# An antibody Fv against a DUF2087 protein, residue by residue

Let's begin with a glutamate. It sat in a loop of our target, a DUF2087 domain-containing protein from Pseudonocardiaceae, where both chains of the starting antibody reached it. Nearby, the target's helices offered a largely hydrophobic surface.

Here is the target: MLPEYDKVVRTFIQDGHLVRFPARRGRRRLLLELIASSFEPGRRFPEREVNVVLRAWCAGGQADYVTLRRYLVDEGLLSREHGEYWRTGGWVPVTP

And here is the starting Fv: VH: EVQLVQSGAEVKKPGSSVKVSCKASGGFSVFSVISWVRQAPGQGLEWMGGIIPVLRKANYAQKFQGRVTITADESTSTAYMELSSLRSEDTAVYYCARLDMRYGYHLDSWGQGTLVTVSS VL: NFMLTQPHSVSESPGKTVTISCTRSSGNIRSSNVYWYQQRPGSAPTTVIYRNDERASGVPDRFSGSIDSSSNSASLTISGLKTEDEADYYCQSTEIFGFSLVFGGGTKLTVL

Modelled complex:
């Protein structure tokens, strides 16, 4: 596990749910990158499907899924156009 | 390369439970998912559920909701699948398999499989 | 929430081409990626195609994947069939949440 992700995970995710947002933008960015990975690359999601995924991350905590969606778009991790979302950035397989 | 090694074959009576282990030689990242897939004799692959082990975030197929529990122990790099209230139709090979959410949603490594036989 | 339907079996002679279909029951086939696995008797499956049409490392270029929106299906095509291609083949896709997987019923390929 990457060391910087380990610190963010241990602080802000409990039992698979985001409990609150990191105040520091750098730590928040790492958390947002993890959550963005739950959106399959090359797939388009209507907003209602995005909300299903984000509610699953936020269930049982104080984090608001609408705020989470806004952060993901503002950081350029999800793109949107005409009510559809897709994963803008993300890790890709390293080929030999 | 990640290798997945599962616990050995089991013979169980109807109504009992089975717990299969799956050890990942390379450990887990926060992006790792361990899925459990079963295959009854002569039948196809059936997804049962999966877990992000580092986060202990599990999701289950609706068919198995209430009977299956998927857990993980990050310190030993091991995931577990427990199936309760066993019936004869649960006789199958149970696979653990891994995906990395960064790279796609295919299962890129498979365990060797664990035969669970349910008979009286 | 959807099913993937494959033919139970297909057969073809060495050197020929076979196509295995994978039809989605509801929603658009393009709304998620399709992956293909090969399973030889007594072995765990291995990935041959990912993200609709990308070959996995080490997979011969005679294997190809495609999507047909008009029939709402994915296809695995194997040209230049070899006896070693005899195996079961499965398609797989995902539901809304990224690790909820859906498998097709599987297709037994016989090379005669």
């Amino acid at each position: 596990m990457l060391p910087e992700y380990d610190k963010v995970v241990r602080t802000f995710i409990q039992d698979g749910h985001l409990v609150r947002f990191p105040a520091r933008r750098g730590r928040r960015r790492l958390l947002l990158e993890l959550i963005a990975s739950s959106f399959e690359p090359g797939r388009r999601f209507p907003e209602r499907e995005v909300n299903v995924v984000l509610r699953a991350w936020c269930a049982g905590g104080q984090a608001d899924y609408v705020t989470l969606r806004r952060y993901l778009v503002d950081e350029g991790l999800l793109s949107r156009e005409h009510g559809e979302y897709w994963r803008t950035g993300g890790w890709v397989p390293v080929t030999p | 390369e990640v290798q997945l090694v599962q616990s050995g074959a089991e013979v169980k009576k109807p109504g009992s439970s089975v717990k299969v282990s799956c050890k990942a030689s390379g450990g887990f990242s926060v992006f790792s998912v361990i899925s459990w897939v079963r295959q009854a004799p002569g039948q196809g692959l059936e997804w049962m559920g999966g877990i992000i082990p580092v986060l202990r975030k599990a999701n289950y197929a609706q068919k198995f909701q209430g009977r299956v529990t998927i857990t993980a122990d990050e310190s030993t790099s091991t995931a577990y699948m427990e199936l309760s209230s066993l019936r004869s139709e649960d006789t199958a090979v149970y696979y653990c398999a891994r995906l990395d959410m960064r790279y796609g949603y295919h299962l890129d490594s498979w365990g060797q499989g664990t035969l669970v036989t349910v008979s009286s | 929430n959807f099913m993937l339907t494959q033919p139970h079996s297909v057969s073809e002679s060495p050197g020929k081409t076979v196509t295995i279909s994978c039809t989605r029951s509801s929603g658009n086939i393009r709304s998620s990626n399709v992956y293909w696995y090969q399973q030889r008797p007594g072995s765990a499956p291995t990935t041959v195609i990912y993200r609709n049409d990308e070959r996995a490392s080490g997979v011969p270029d005679r294997f190809s994947g495609s999507i047909d929106s008009s029939s709402n299906s994915a296809s695995l095509t194997i040209s230049g069939l070899k006896t070693e291609d005899e195996a079961d083949y499965y398609c797989q896709s995902t539901e809304i949440f990224g690790f909820s997987l859906v498998f097709g019923g599987g297709t037994k390929l016989t090379v005669l």

Every structure and outcome you'll meet is a model's prediction, plausible but never checked by experiment. Binder residues carry HC or LC, for heavy or light chain, and unprefixed residues, like our glutamate E40, belong to the target. Numbering runs sequentially along each chain.

## The heavy-chain loops and the surroundings of E40

The first mutant combined HC K57→P in CDR-H2 with HC R102→G in CDR-H3. The lysine had hydrogen-bonded to the backbones of G16 and A56 and leaned on W57, while the arginine lay against W91. Per the model, the pair probably impaired recognition severely. No reliable bound arrangement emerged. Lost contacts and altered loop shapes were both plausible causes, and the starting Fv remained the working design.

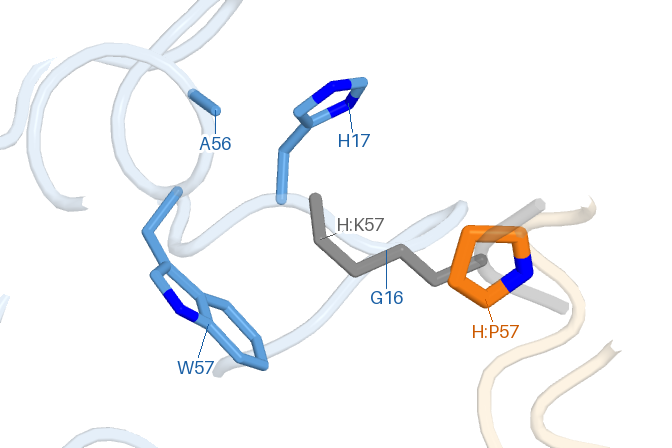
HC K57→P, with the old side chain gray, the new one orange, and target residues G16, H17, A56 and W57 blue. The close-ups each come from a single predicted structure, whose polar contacts are dashed; the description keeps to bonds found in a majority of the models.

Next came LC N33→Y, in CDR-L1, where the asparagine had hydrogen-bonded to E40 and the backbone of P41. This mutant's affinity was estimated to be lower than the working design's. The tyrosine lay across E40, P41 and G42, but hydrogen bonds elsewhere, to S38, R43 and R87, disappeared. Perhaps the bulky ring shifted its neighbours.

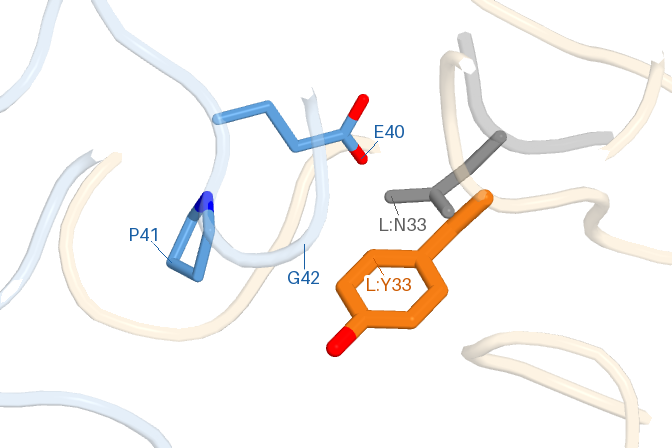
LC N33→Y beside target residues E40, P41 and G42.

HC V30→I in CDR-H1 was paired with LC Y35→R in CDR-L1. The valine had touched M1, V9 and L34, and the tyrosine had hydrogen-bonded to E40. For this binder, the pair was predicted to hinder binding. The isoleucine met Y5 and L34, and the arginine formed a salt bridge with E40. Contacts lost elsewhere, with V9, R87 and P93, may have outweighed that charge pairing, though neither mutation could be singled out.

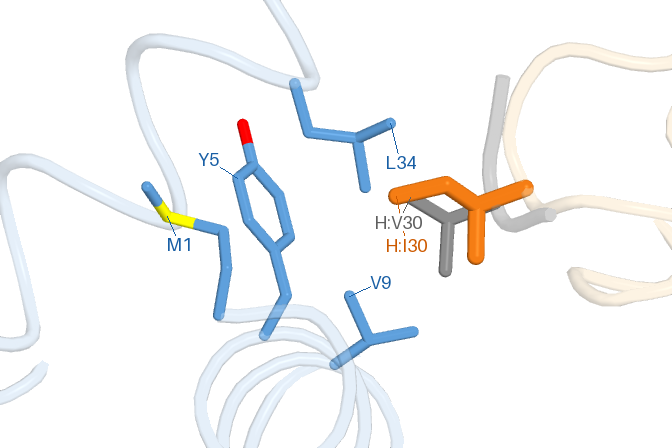
HC V30→I among target residues M1, Y5, V9 and L34.

LC N33→I again replaced the asparagine that bonded to E40 and P41. With this mutation, modelled binding improved, and the mutant became the working design. The isoleucine rested against E40, G42 and R43, although CDR-H2 let go of I13, D15 and G16. I'd infer that a compact hydrophobic side chain fitted this loop well enough to do without the hydrogen bonds.

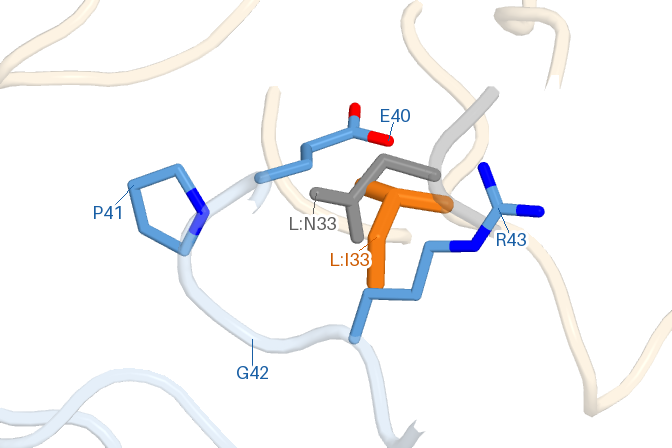
LC N33→I against the target loop from E40 to R43.

Then came LC I33→F together with LC F97→S in CDR-L3. The isoleucine had covered E40, G42 and R43, and the phenylalanine had touched A56. According to the model, this probably weakened recognition. The new ring reached E40 and P41 but missed G42 and R43, and the serine only grazed S38. That echoed the tyrosine at LC 33, but removing the ring at LC 97 could also explain it.

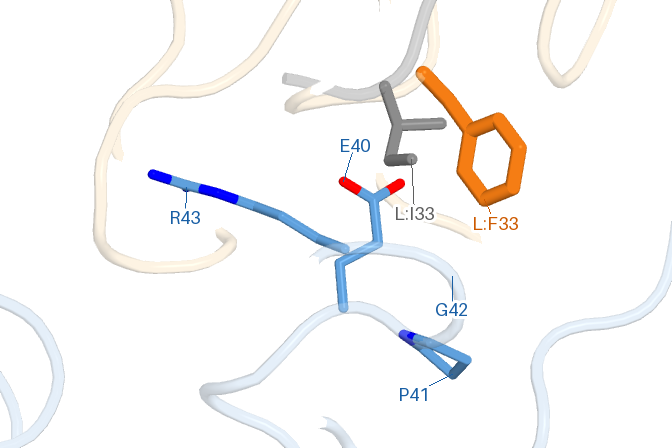
LC I33→F with target residues E40, P41, G42 and R43.

## Where CDR-H3 and CDR-L3 meet the target

HC Y105→F and LC T94→V each removed a hydroxyl. The tyrosine had bonded to the backbones of S37 and S38 while resting on E40, and the threonine had bonded to E40 and R43. Estimated affinity stayed close to that of the working design, which was retained. The phenylalanine lay against S38 and E40, the valine kept a backbone bond to R43, and HC L55 regained I13 and G16. Apparently the hydroxyls were dispensable, or their loss was offset.

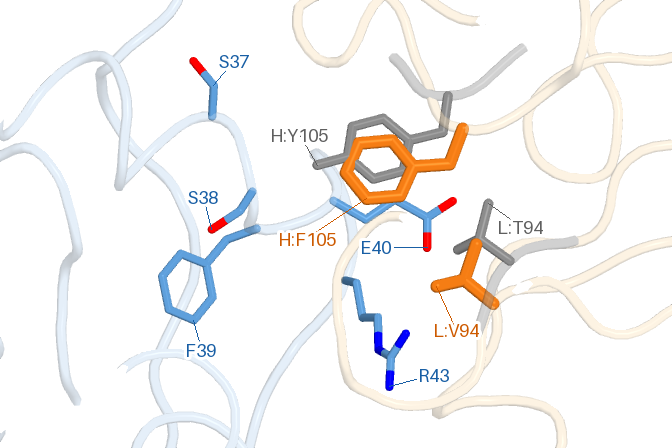
HC Y105→F and LC T94→V near target residues S37, S38, E40 and R43.

HC Y105→K changed that same tyrosine alone, at its seat by S37, S38 and E40. In this binder, the mutation hindered predicted binding. The lysine still bonded to the S37 backbone and touched E40, but formed no salt bridge. Set beside the phenylalanine, this suggested that the ring offered something a flexible, charged chain could not.

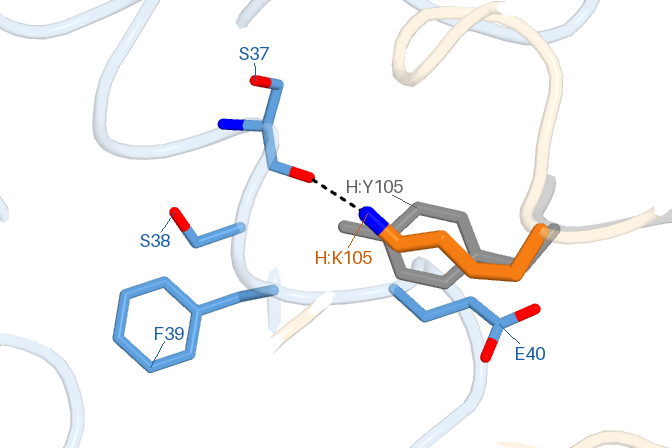
HC Y105→K alongside target residues S37 to E40.

LC F97→H put a smaller, more polar ring where phenylalanine had touched A56. Here, computed binding was essentially unaffected, and the mutation wasn't kept. The histidine settled on V52, so one contact may simply have replaced another.

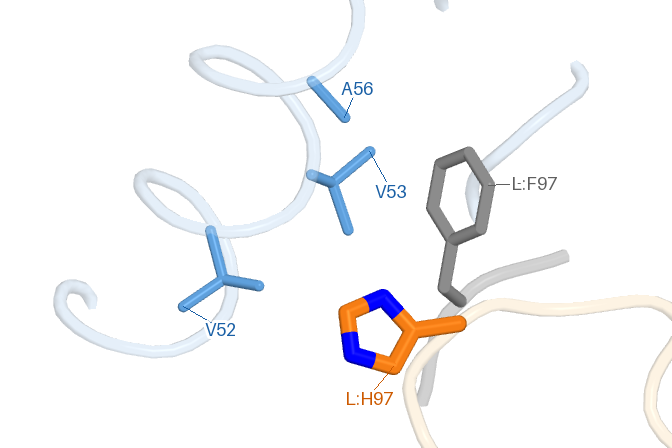
LC F97→H near target residues V52, V53 and A56.

Next door, LC G98→N added a side chain to a residue that had only brushed S38. Per the model, this probably left recognition intact. The asparagine found no lasting partner on the target, which likely explained the result, and the glycine stayed.

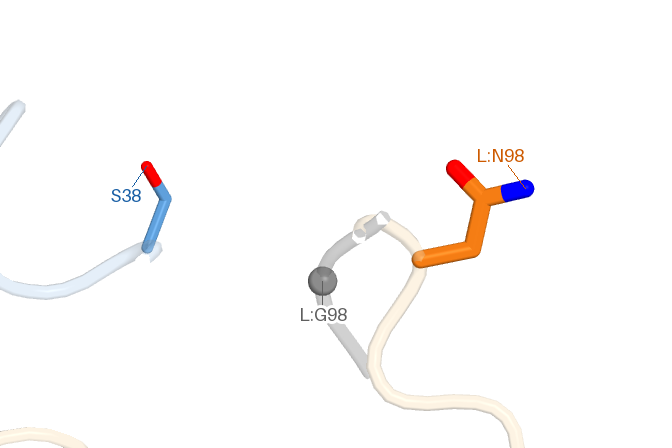
LC G98→N with target residue S38.

## The helical face

HC V30→L lengthened a side chain that by then touched Y5 and L34. The mutant's affinity was estimated to be near the working design's, so it wasn't carried forward. The leucine contacted only Y5; its extra carbon seemed to buy no useful surface.

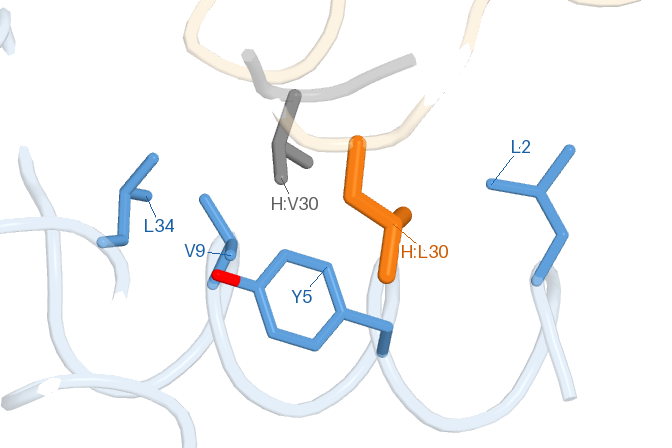
HC V30→L among target residues L2, Y5, V9 and L34.

In CDR-H3, HC M101→R replaced a methionine that lay against S37 and bonded through its backbone to R87. For this binder, the change was predicted to help, and it joined the working design. The arginine preserved both contacts and added a hydrogen bond to S37, a plausible source of the gain. Other contacts shifted too: HC L55, for instance, traded V9 and W57 for I13.

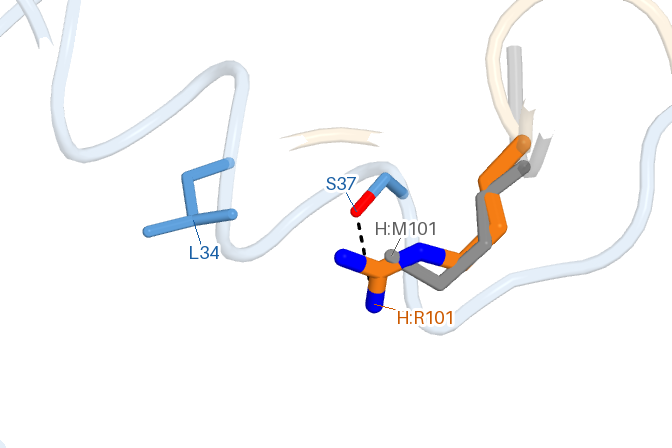
HC M101→R beside target residues L34 and S37.

HC V30→F arrived with LC I96→T. The valine had touched Y5 and L34, while the isoleucine had leaned on R43 and E49, with a backbone bond to R43. With this pair, modelled binding improved, and both mutations were kept. The phenylalanine spread across M1, Y5, V9, L30 and L34, whereas the threonine retained only the backbone bond. Filling that hydrophobic patch looked the likelier reason, but neither mutation was tested alone.

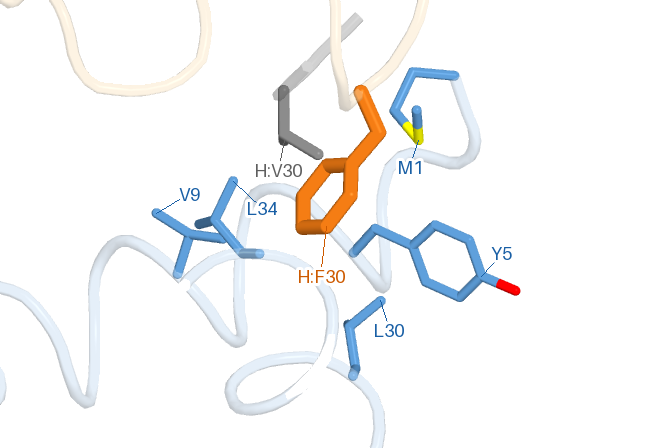
HC V30→F among target residues M1, Y5, V9, L30 and L34.

## The E40 loop and the rim

HC Y105→G with LC T94→Y removed a tyrosine from one chain and added one to the other. The original had covered E40 and P41 and bonded to the S37 and S38 backbones; the threonine by then scarcely reached E40. The model indicated that recognition was probably greatly impaired. The new tyrosine bonded to E40, but the glycine hardly touched it, and CDR-L1 lost its G42 contact and a backbone bond to R43. A gap at HC 105, crowding at LC 94, or both could have been responsible.

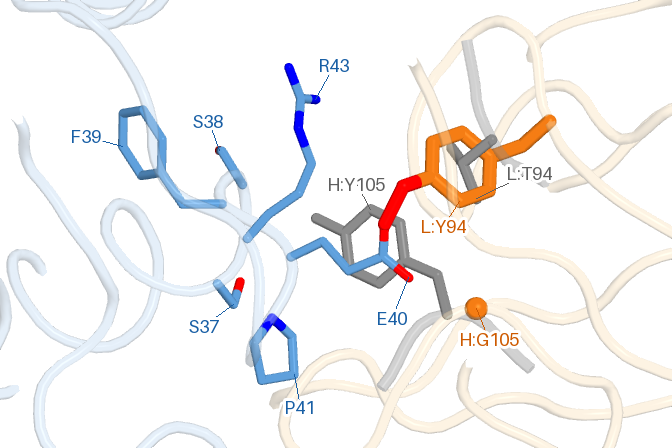
HC Y105→G and LC T94→Y around target residues S37 to P41 and R43.

LC R30→E reversed a charge in CDR-L1, at a position with no stable target contact. Affinity was estimated to be about that of the working design, which stood. The glutamate found no partner either, so the charge there probably mattered little.

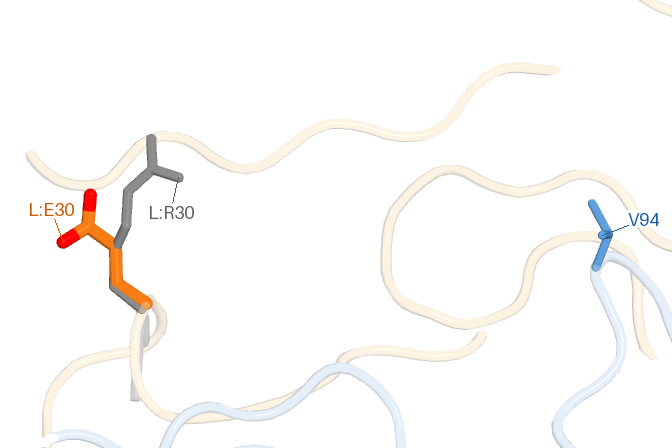
LC R30→E with target residue V94.

HC S29→M enlarged a CDR-H1 residue that likewise had no consistent contact. For this binder, the mutation was computed to be neutral, and it wasn't adopted. The methionine also stayed free of the target, presumably leaving its hydrophobic surface unused.

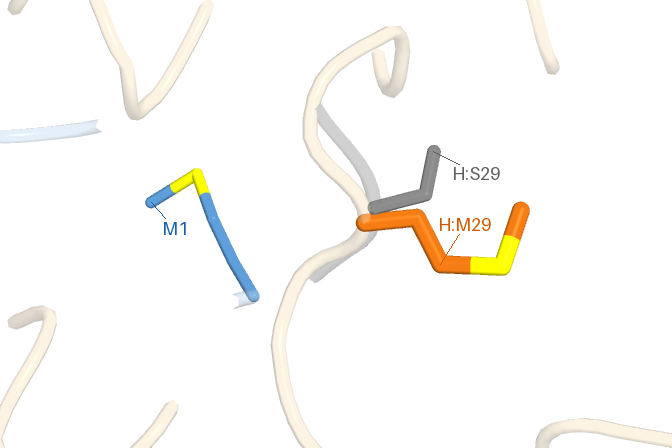
HC S29→M with target residue M1.

## The interface as a whole

The best design carried HC V30→F, HC M101→R, LC N33→I and LC I96→T. It was predicted to bind far better than the starting Fv, with a confidently modelled interface.

Here is its sequence: VH: EVQLVQSGAEVKKPGSSVKVSCKASGGFSFFSVISWVRQAPGQGLEWMGGIIPVLRKANYAQKFQGRVTITADESTSTAYMELSSLRSEDTAVYYCARLDRRYGYHLDSWGQGTLVTVSS VL: NFMLTQPHSVSESPGKTVTISCTRSSGNIRSSIVYWYQQRPGSAPTTVIYRNDERASGVPDRFSGSIDSSSNSASLTISGLKTEDEADYYCQSTETFGFSLVFGGGTKLTVL

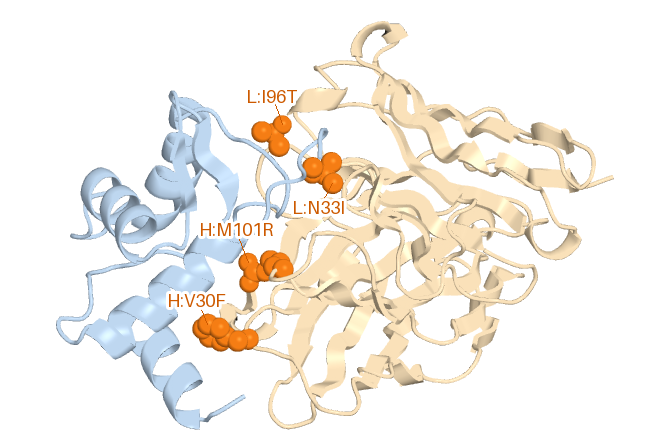
The final complex, with the target pale blue, the binder pale orange, and side chains that differ from the start as orange spheres.

So what did this target want? On the helical face, the predictions favored a large aromatic at HC 30, at least alongside threonine at LC 96, with HC F31, HC V54 and HC L55 supplying further hydrophobic contact. At S37, they favored a long hydrogen-bond donor, arginine, at HC 101.

Around E40, they favored a compact hydrophobic residue at LC 33 and an aromatic ring at HC 105. LC Y35 bonded to the glutamate itself, and the backbones of LC S31 and LC T96 held R43. By V52, either phenylalanine or histidine served at LC 97.

They disfavored aromatic bulk at LC 33, giving up the ring at HC 105, and the combination of proline at HC 57 with glycine at HC 102. As for our glutamate, both mutants that put a positive charge against it were predicted to bind less well. The predictions favored surrounding it with close-fitting, uncharged side chains.